The target was a bacterial CsbD-like domain-containing protein, and the sequence used may represent just one domain of it. The binder, a nanobody, addressed a site made of helices and adjoining loops, where charged side chains lay beside aromatic and aliphatic ones.

Target sequence: MDWNRVEGNWKQIKGKVKEQWGKLTDDDLDVIAGKRDQLEGKIQERYGLEKDRAKRDVDDWYGRQQWLD

Starting nanobody: QVQLVESGGGLVQAGGSLRLSCAASGRTDGPLSMGWYRQAPGKQRELVAAIDPVGDTKYGDFVKGRFTISRGNAKNTVYLQMNSLSVEDTAVYYCAASDHIVPLKGEVRPSDFDYWGQGTQVTVSS

Co-folded model of the target and the binder:
């Protein structure tokens, strides 16, 4: 699946992102602006996770998003 | 694969306490989302407690402050301290873990967890 769909629909998706990663703030969501590397970085920052773990968590979330099919 | 091993179950008198532990082994790159479920005969499996990688917790409504989930010094060992036990707490207690962060603000369902232990019996006598 293509991350460009997340980026292009960020206003509609950011609520789901905040539900999944409740430590992200509204300001974090504005910085992320649908960019995958920014999302991973904010997850690392807020959850104290390694980069590879944050990437895997995003991959798992992305794979569960049925609207992207 | 992650393997989960529970211990600490057994027979205890009503009003007593038990501490369950669960150790996760296998491939892991930091703290997992983990939790405890229980199942009494003829009933559905229900959430007892969950803990996320940063230490936030959630409890089933029936716990009412009697149980505490905590994470040990080993990143993927969790404990369930069970106080003020009653006969209604008699069940098989299962440890669960997930490869992803399980959000705690919603319902925490069994389907949120990828790995399960074999369970440990807790029996509370009156």
């Amino acid at each position: 699946m293509d991350w460009n769909r997340v980026e292009g629909n960020w206003k509609q998706i950011k609520g789901k992102v905040k539900e999944q990663w409740g430590k992200l703030t509204d300001d974090d969501l504005d910085v992320i602006a649908g960019k995958r590397d920014q999302l991973e970085g904010k997850i690392q920052e807020r959850y104290g996770l390694e980069k590879d773990r944050a990437k895997r968590d995003v991959d798992d979330w992305y794979g569960r998003q049925q609207w992207l099919d | 694969q992650v393997q989960l091993v529970e211990s600490g179950g057994g027979l205890v008198q009503a009003g007593g306490s038990l501490r369950l532990s669960c150790a996760a082994s296998g491939r892991t790159d930091g703290p997992l989302s983990m939790g405890w479920y229980r199942q009494a005969p003829g009933k559905q499996r229900e959430l007892v407690a969950a803990i996320d990688p940063v230490g936030d917790t959630k409890y089933g409504d029936f716990v009412k402050g009697r149980f505490t989930i905590s994470r040990g010094n080993a990143k993927n060992t969790v404990y369930l301290q069970m106080n003020s036990l009653s006969v209604e707490d008699t069940a098989v207690y299962y440890c669960a873990a997930s490869d992803h962060i399980v959000p705690l603000k919603g319902e925490v369902r069994p389907s949120d967890f990828d790995y399960w232990g074999q369970g440990t019996q807790v029996t509370v006598s009156s």

All structures and binding outcomes described here were computed, and none was checked by experiment. Residues are numbered sequentially along each chain, without an antibody numbering scheme.

In the starting nanobody's first binding loop, CDR1, D29 formed salt bridges with target R53 and R56, and P31 made a backbone hydrogen bond to target R53. In CDR2, V54 rested against target K23 and Y47, while D56 paired with the charge of that lysine. In CDR3, I101 lay against target Y47 and made a backbone hydrogen bond to target Q20, which binder P103 also touched.

The first variant combined D29K with D56W and was predicted to weaken binding. Both aspartates had faced positive target residues: R53 and R56 for one, K23 for the other. The variant could not be placed reliably on the target, but reversing one charge and removing the other plausibly spoiled these attractions.

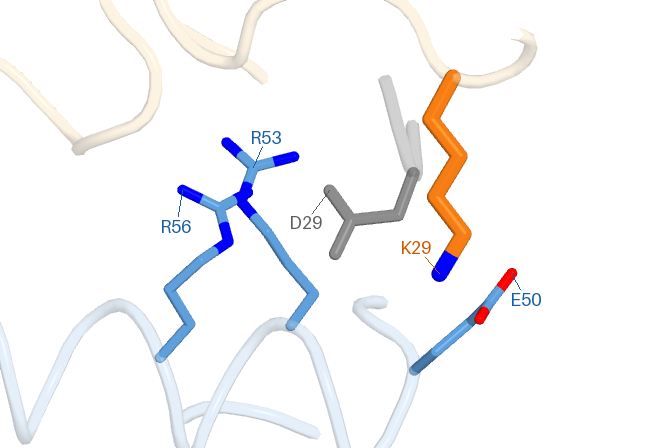
D29K laid onto the earlier pose, with the old side chain gray, the new one orange, and target E50, R53 and R56 blue. Each close-up shows one of several predicted models, with close polar atoms joined by dashes; the text counts only contacts that most of the models share.

G30D with P103G was also predicted to weaken binding. Binder G30 had only grazed target R53, and P103 had leaned on target Q20. No dependable structure emerged, although exchanging rigid proline for flexible glycine may have loosened CDR3.

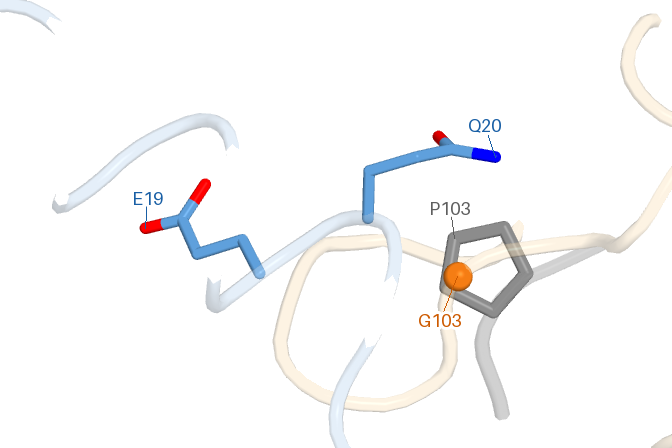
P103G beside target E19 and Q20.

Pairing D56Y with P103L gave weaker predicted binding than the start. Tyrosine could not reproduce the salt bridge to target K23, and leucine lacked the ring that had met target Q20. Either loss might have mattered, but the new contacts remained uncertain.

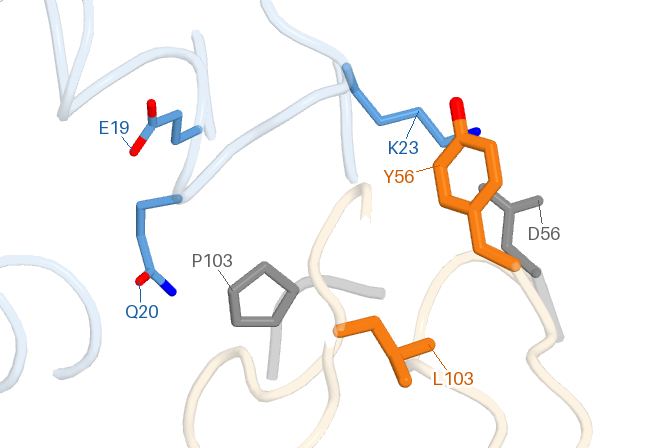
P103L and D56Y laid onto the earlier pose, near target E19, Q20 and K23.

For G30V with D99L, the prediction was again weaker binding. Both original residues had brushed target R53, and D99 also lay at the edge of target D57 and D60. Such faint contacts, with no trustworthy model of the variant, did not explain the result.

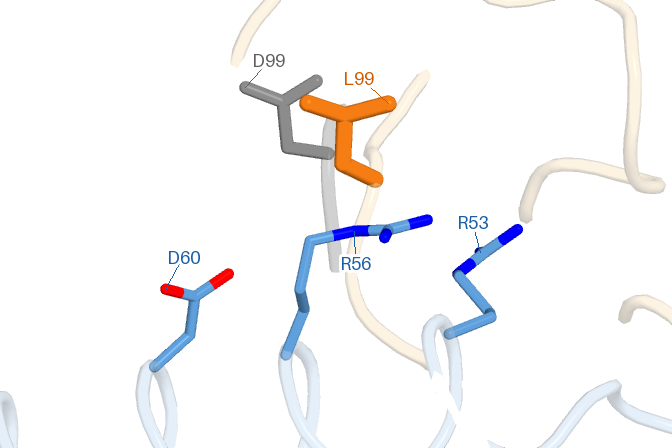
D99L with target R53, R56 and D60.

P103T, made alone, was predicted to weaken binding. Where the threonine would sit was unclear, but this variant isolated the value of proline beside target Q20. Proline restricts the backbone, so a role in shaping CDR3 would fit this result and those of the glycine and leucine variants.

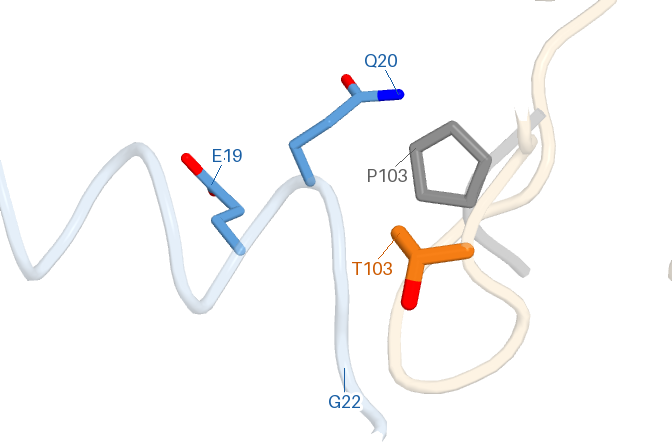
P103T near target E19, Q20 and G22.

Together, D29Y and V54R weakened predicted binding. The first removed the charge that had paired with target R53 and R56. The second put a long, positive side chain where valine had met target K23 and Y47. Repulsion from the lysine was possible, though the complex was too uncertain to show it.

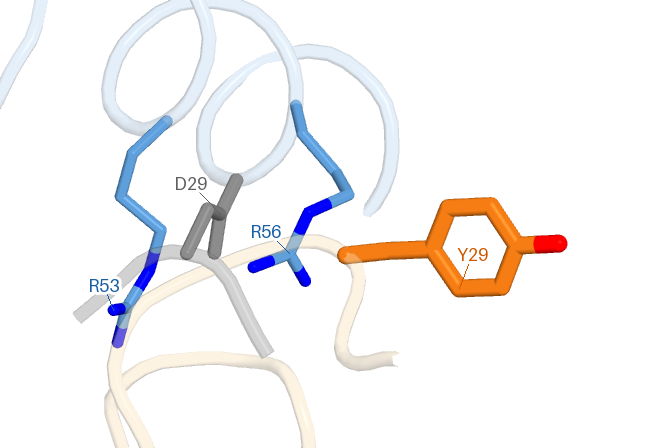
D29Y laid onto the earlier pose beside target R53 and R56.

The single substitution I101F was predicted to weaken binding. Isoleucine had fitted against target Y47 while making a backbone hydrogen bond to target Q20, and phenylalanine yielded no convincing arrangement. Since both are hydrophobic, the ring's size or shape was the likelier difficulty.

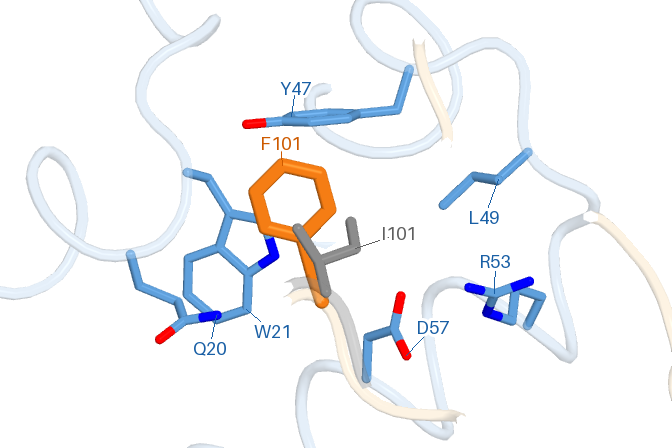
I101F laid onto the earlier pose among target Q20, W21, Y47 and D57.

V54A with I101V was predicted to strengthen binding, and this variant became the best design so far. A54 kept the contacts with target K23 and Y47. V101 retained those with target Q20 and Y47, reached target W21 and D57, and added a backbone hydrogen bond to the latter.

Elsewhere, binder P53 settled against target Y47 and L49, and binder D56 against target K23, although D29 lost its salt bridge to target R53. Smaller side chains may have let the loops sit closer, but neither substitution could be credited separately.

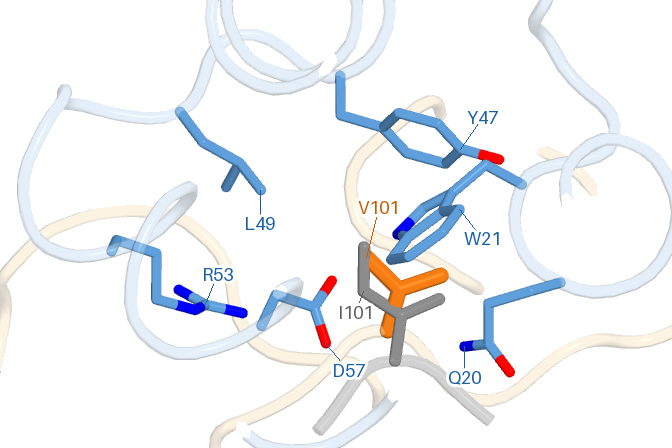
I101V among target Q20, W21, Y47 and D57.

On this new background, P31N with L32D was predicted to weaken binding greatly. P31 had rested on target L49 and made a backbone hydrogen bond to target R53, which binder L32 scarcely reached. No reliable placement was found. Replacing these nonpolar residues with polar ones may have disturbed both the packing and the shape of CDR1.

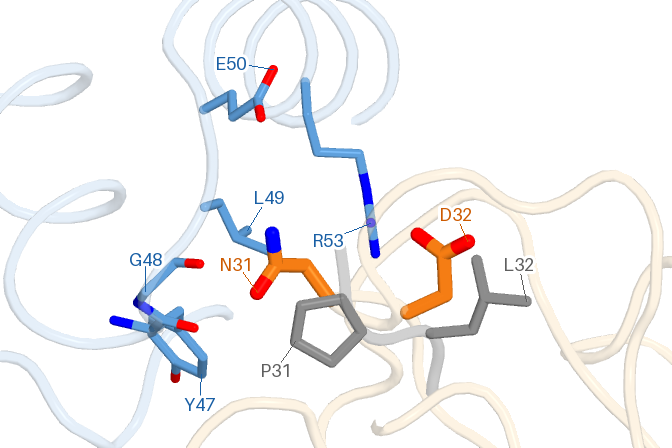
P31N and L32D laid onto the earlier pose, near target Y47, L49 and R53.

K105R left predicted binding about the same and was not kept. The lysine had no lasting contact with the target, and arginine merely skimmed target K18, apparently too little to matter.

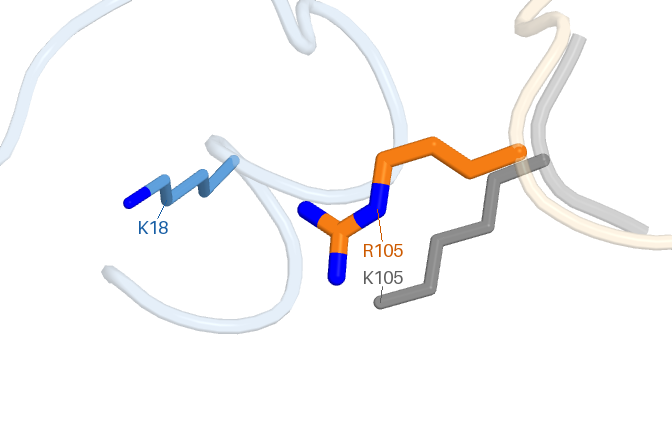
K105R near target K18.

Stronger binding was predicted for D99R, which was carried forward. Arginine itself only brushed target R53 and D57, losing the backbone hydrogen bond that D99 had by then made to target R53. Binder D29 gained such a bond to target R53, binder V101 lost its bond to target D57, and binder R27 no longer lay close to the like charge of target R56. The benefit may therefore have been indirect.

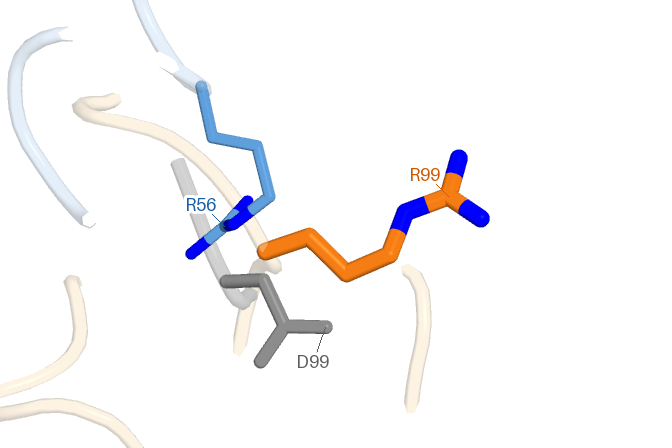
D99R with target R56.

The combination of D29Y and K105R was predicted to weaken binding. In the best design so far, D29 had salt bridges to target R53 and R56 as well as its backbone hydrogen bond. Tyrosine lay against target E50 and R53 but made none of those bonds, while R105 found no steady partner. The lost polar interactions seemed the likelier cause.

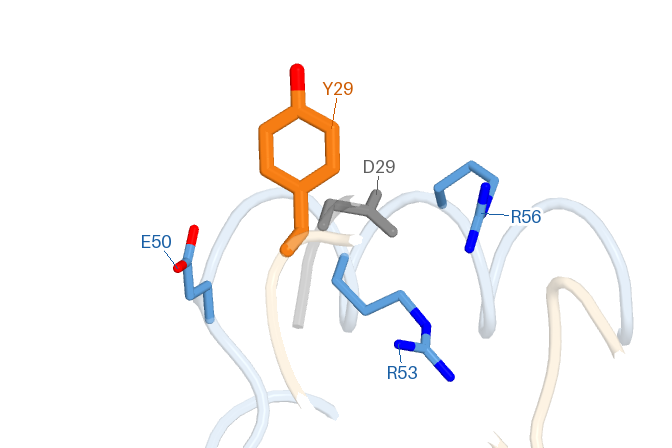
D29Y beside target E50, R53 and R56.

P31L with V101I brought a large drop in predicted binding and left the bound arrangement unresolved. The variant removed the proline that had met target L49 and R53, and restored a bulkier residue where valine touched target W21 and Y47. A looser CDR1, a crowded CDR3 or both could have been responsible.

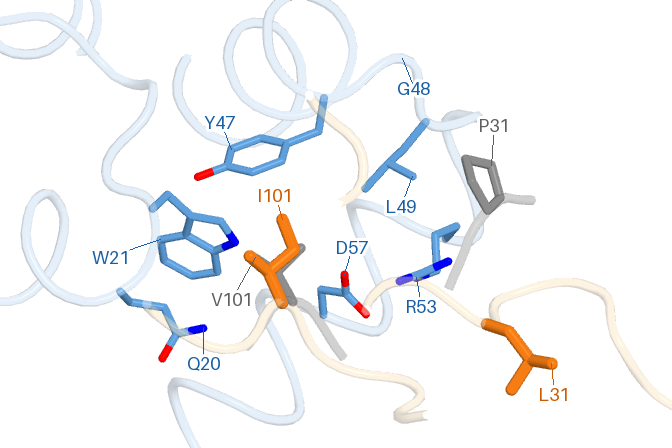
V101I and P31L laid onto the earlier pose, with target W21, Y47, L49 and R53.

Much weaker binding was also predicted for D29W with V101H. Tryptophan could not supply the negative charge that had paired with target R53 and R56, and histidine was larger and more polar than the valine beside target W21 and Y47. Without a credible model of the complex, their separate effects were unknown.

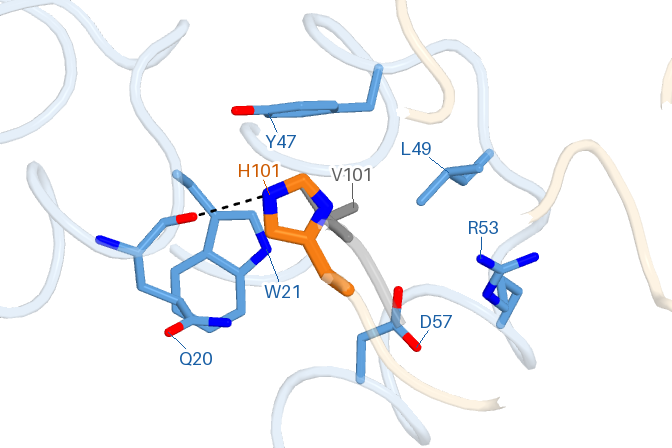
V101H among target Q20, W21, Y47 and D57.

H100Y with G106V was predicted to strengthen binding, and both substitutions were retained. Histidine had only skirted target Q20, R53, D57 and R64, whereas tyrosine lay against target R56, D57 and D60. Valine reached target E19 from a position that had lacked steady contact.

Binder R99 and V101 also gained backbone hydrogen bonds to target R53 and D57, respectively, and binder K105 met target G22. Charged residues offer carbon surfaces as well as charges, so fuller packing probably helped, though the share of each substitution was not isolated.

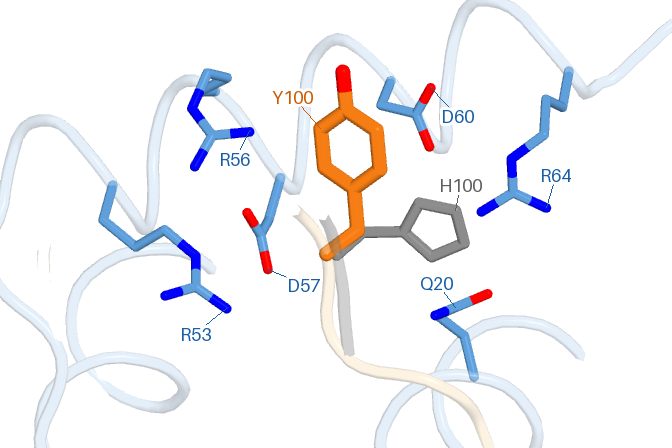
H100Y with target Q20, R53, R56, D57, D60 and R64.

Adding Y100F and K105R strengthened predicted binding further, giving a new best design so far. Phenylalanine kept the contacts with target R56, D57 and D60, suggesting that the tyrosine hydroxyl was dispensable. R105 stayed against target G22 and added a hydrogen bond to its backbone. K105R alone had been neutral earlier, so either the altered loop now made arginine useful or Y100F supplied the gain, or both contributed.

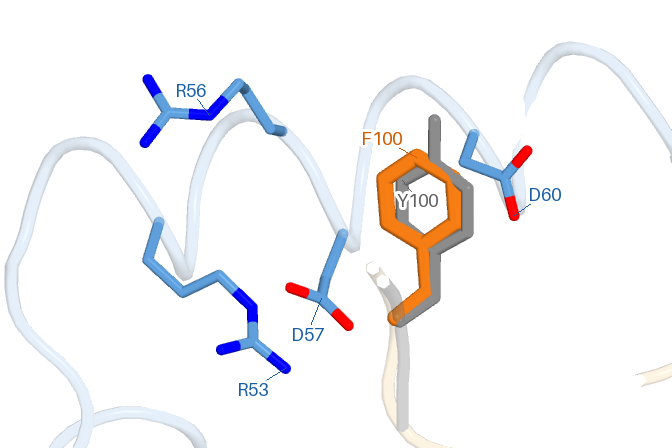
Y100F beside target R53, R56, D57 and D60.

A variant carrying D29Y and V101H was predicted to weaken binding sharply. It gave up the aspartate paired with target R56 and the compact valine against target W21 and Y47. Its contacts could not be established, but a larger residue at 101 may also have disturbed the backbone hydrogen bonds to target Q20 and D57.

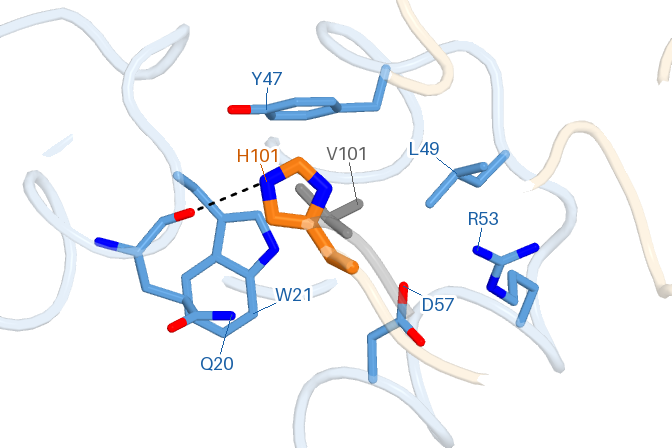
V101H near target Q20, W21, Y47 and D57.

With A54Y and D56Q, predicted binding was far weaker, and the nanobody had no well-defined position. Tyrosine may have been too large for alanine's place against target K23 and Y47, while neutral glutamine could not preserve the salt bridge to that lysine.

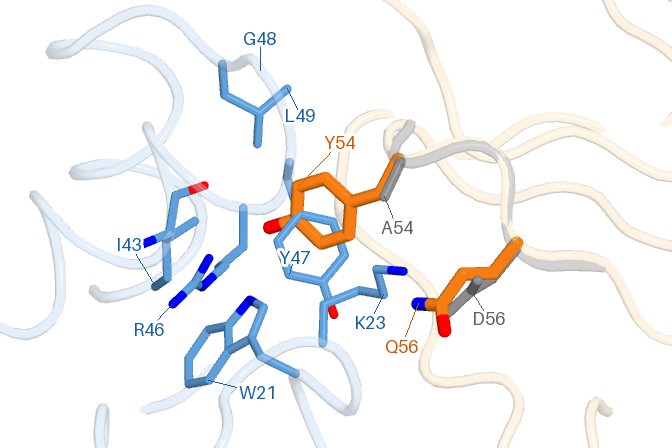
A54Y and D56Q laid onto the earlier pose, near target W21, K23, R46 and Y47.

The best design overall carried V54A, D99R, H100F, I101V, K105R and G106V, and was predicted to bind far more strongly than the starting nanobody.

Final sequence: QVQLVESGGGLVQAGGSLRLSCAASGRTDGPLSMGWYRQAPGKQRELVAAIDPAGDTKYGDFVKGRFTISRGNAKNTVYLQMNSLSVEDTAVYYCAASRFVVPLRVEVRPSDFDYWGQGTQVTVSS

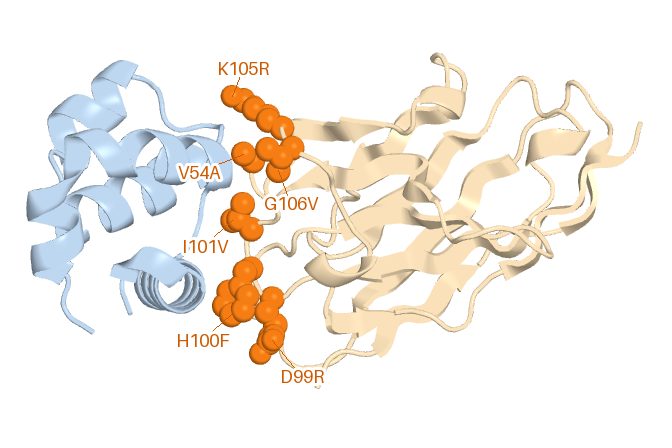
The whole final complex, with the target pale blue, the binder pale orange and side chains that differ from the start as orange spheres.

Taken together, the predictions favored a binder with acidic residues facing the target's positive charges: D29 by target R53 and R56, and D56 by target K23. Around target Y47 they favored small nonpolar side chains, A54 and V101, with the valine also reaching target W21 and making backbone hydrogen bonds to target Q20 and D57. Prolines suited binder positions 31 and 103, against target L49 and Q20, respectively. Elsewhere in CDR3, the preferred design had an aromatic ring at 100 against target R56, D57 and D60, valine at 106 by target E19, and arginines at 99 and 105, near target R53 and G22.

The predictions disfavored variants that removed the charge at binder position 29 or 56, put bulky residues at 54 or 101, or replaced the proline at 31 or 103. Most of these preferences came from paired substitutions, so the most direct evidence was for keeping P103, avoiding phenylalanine at 101 and choosing arginine over aspartate at 99.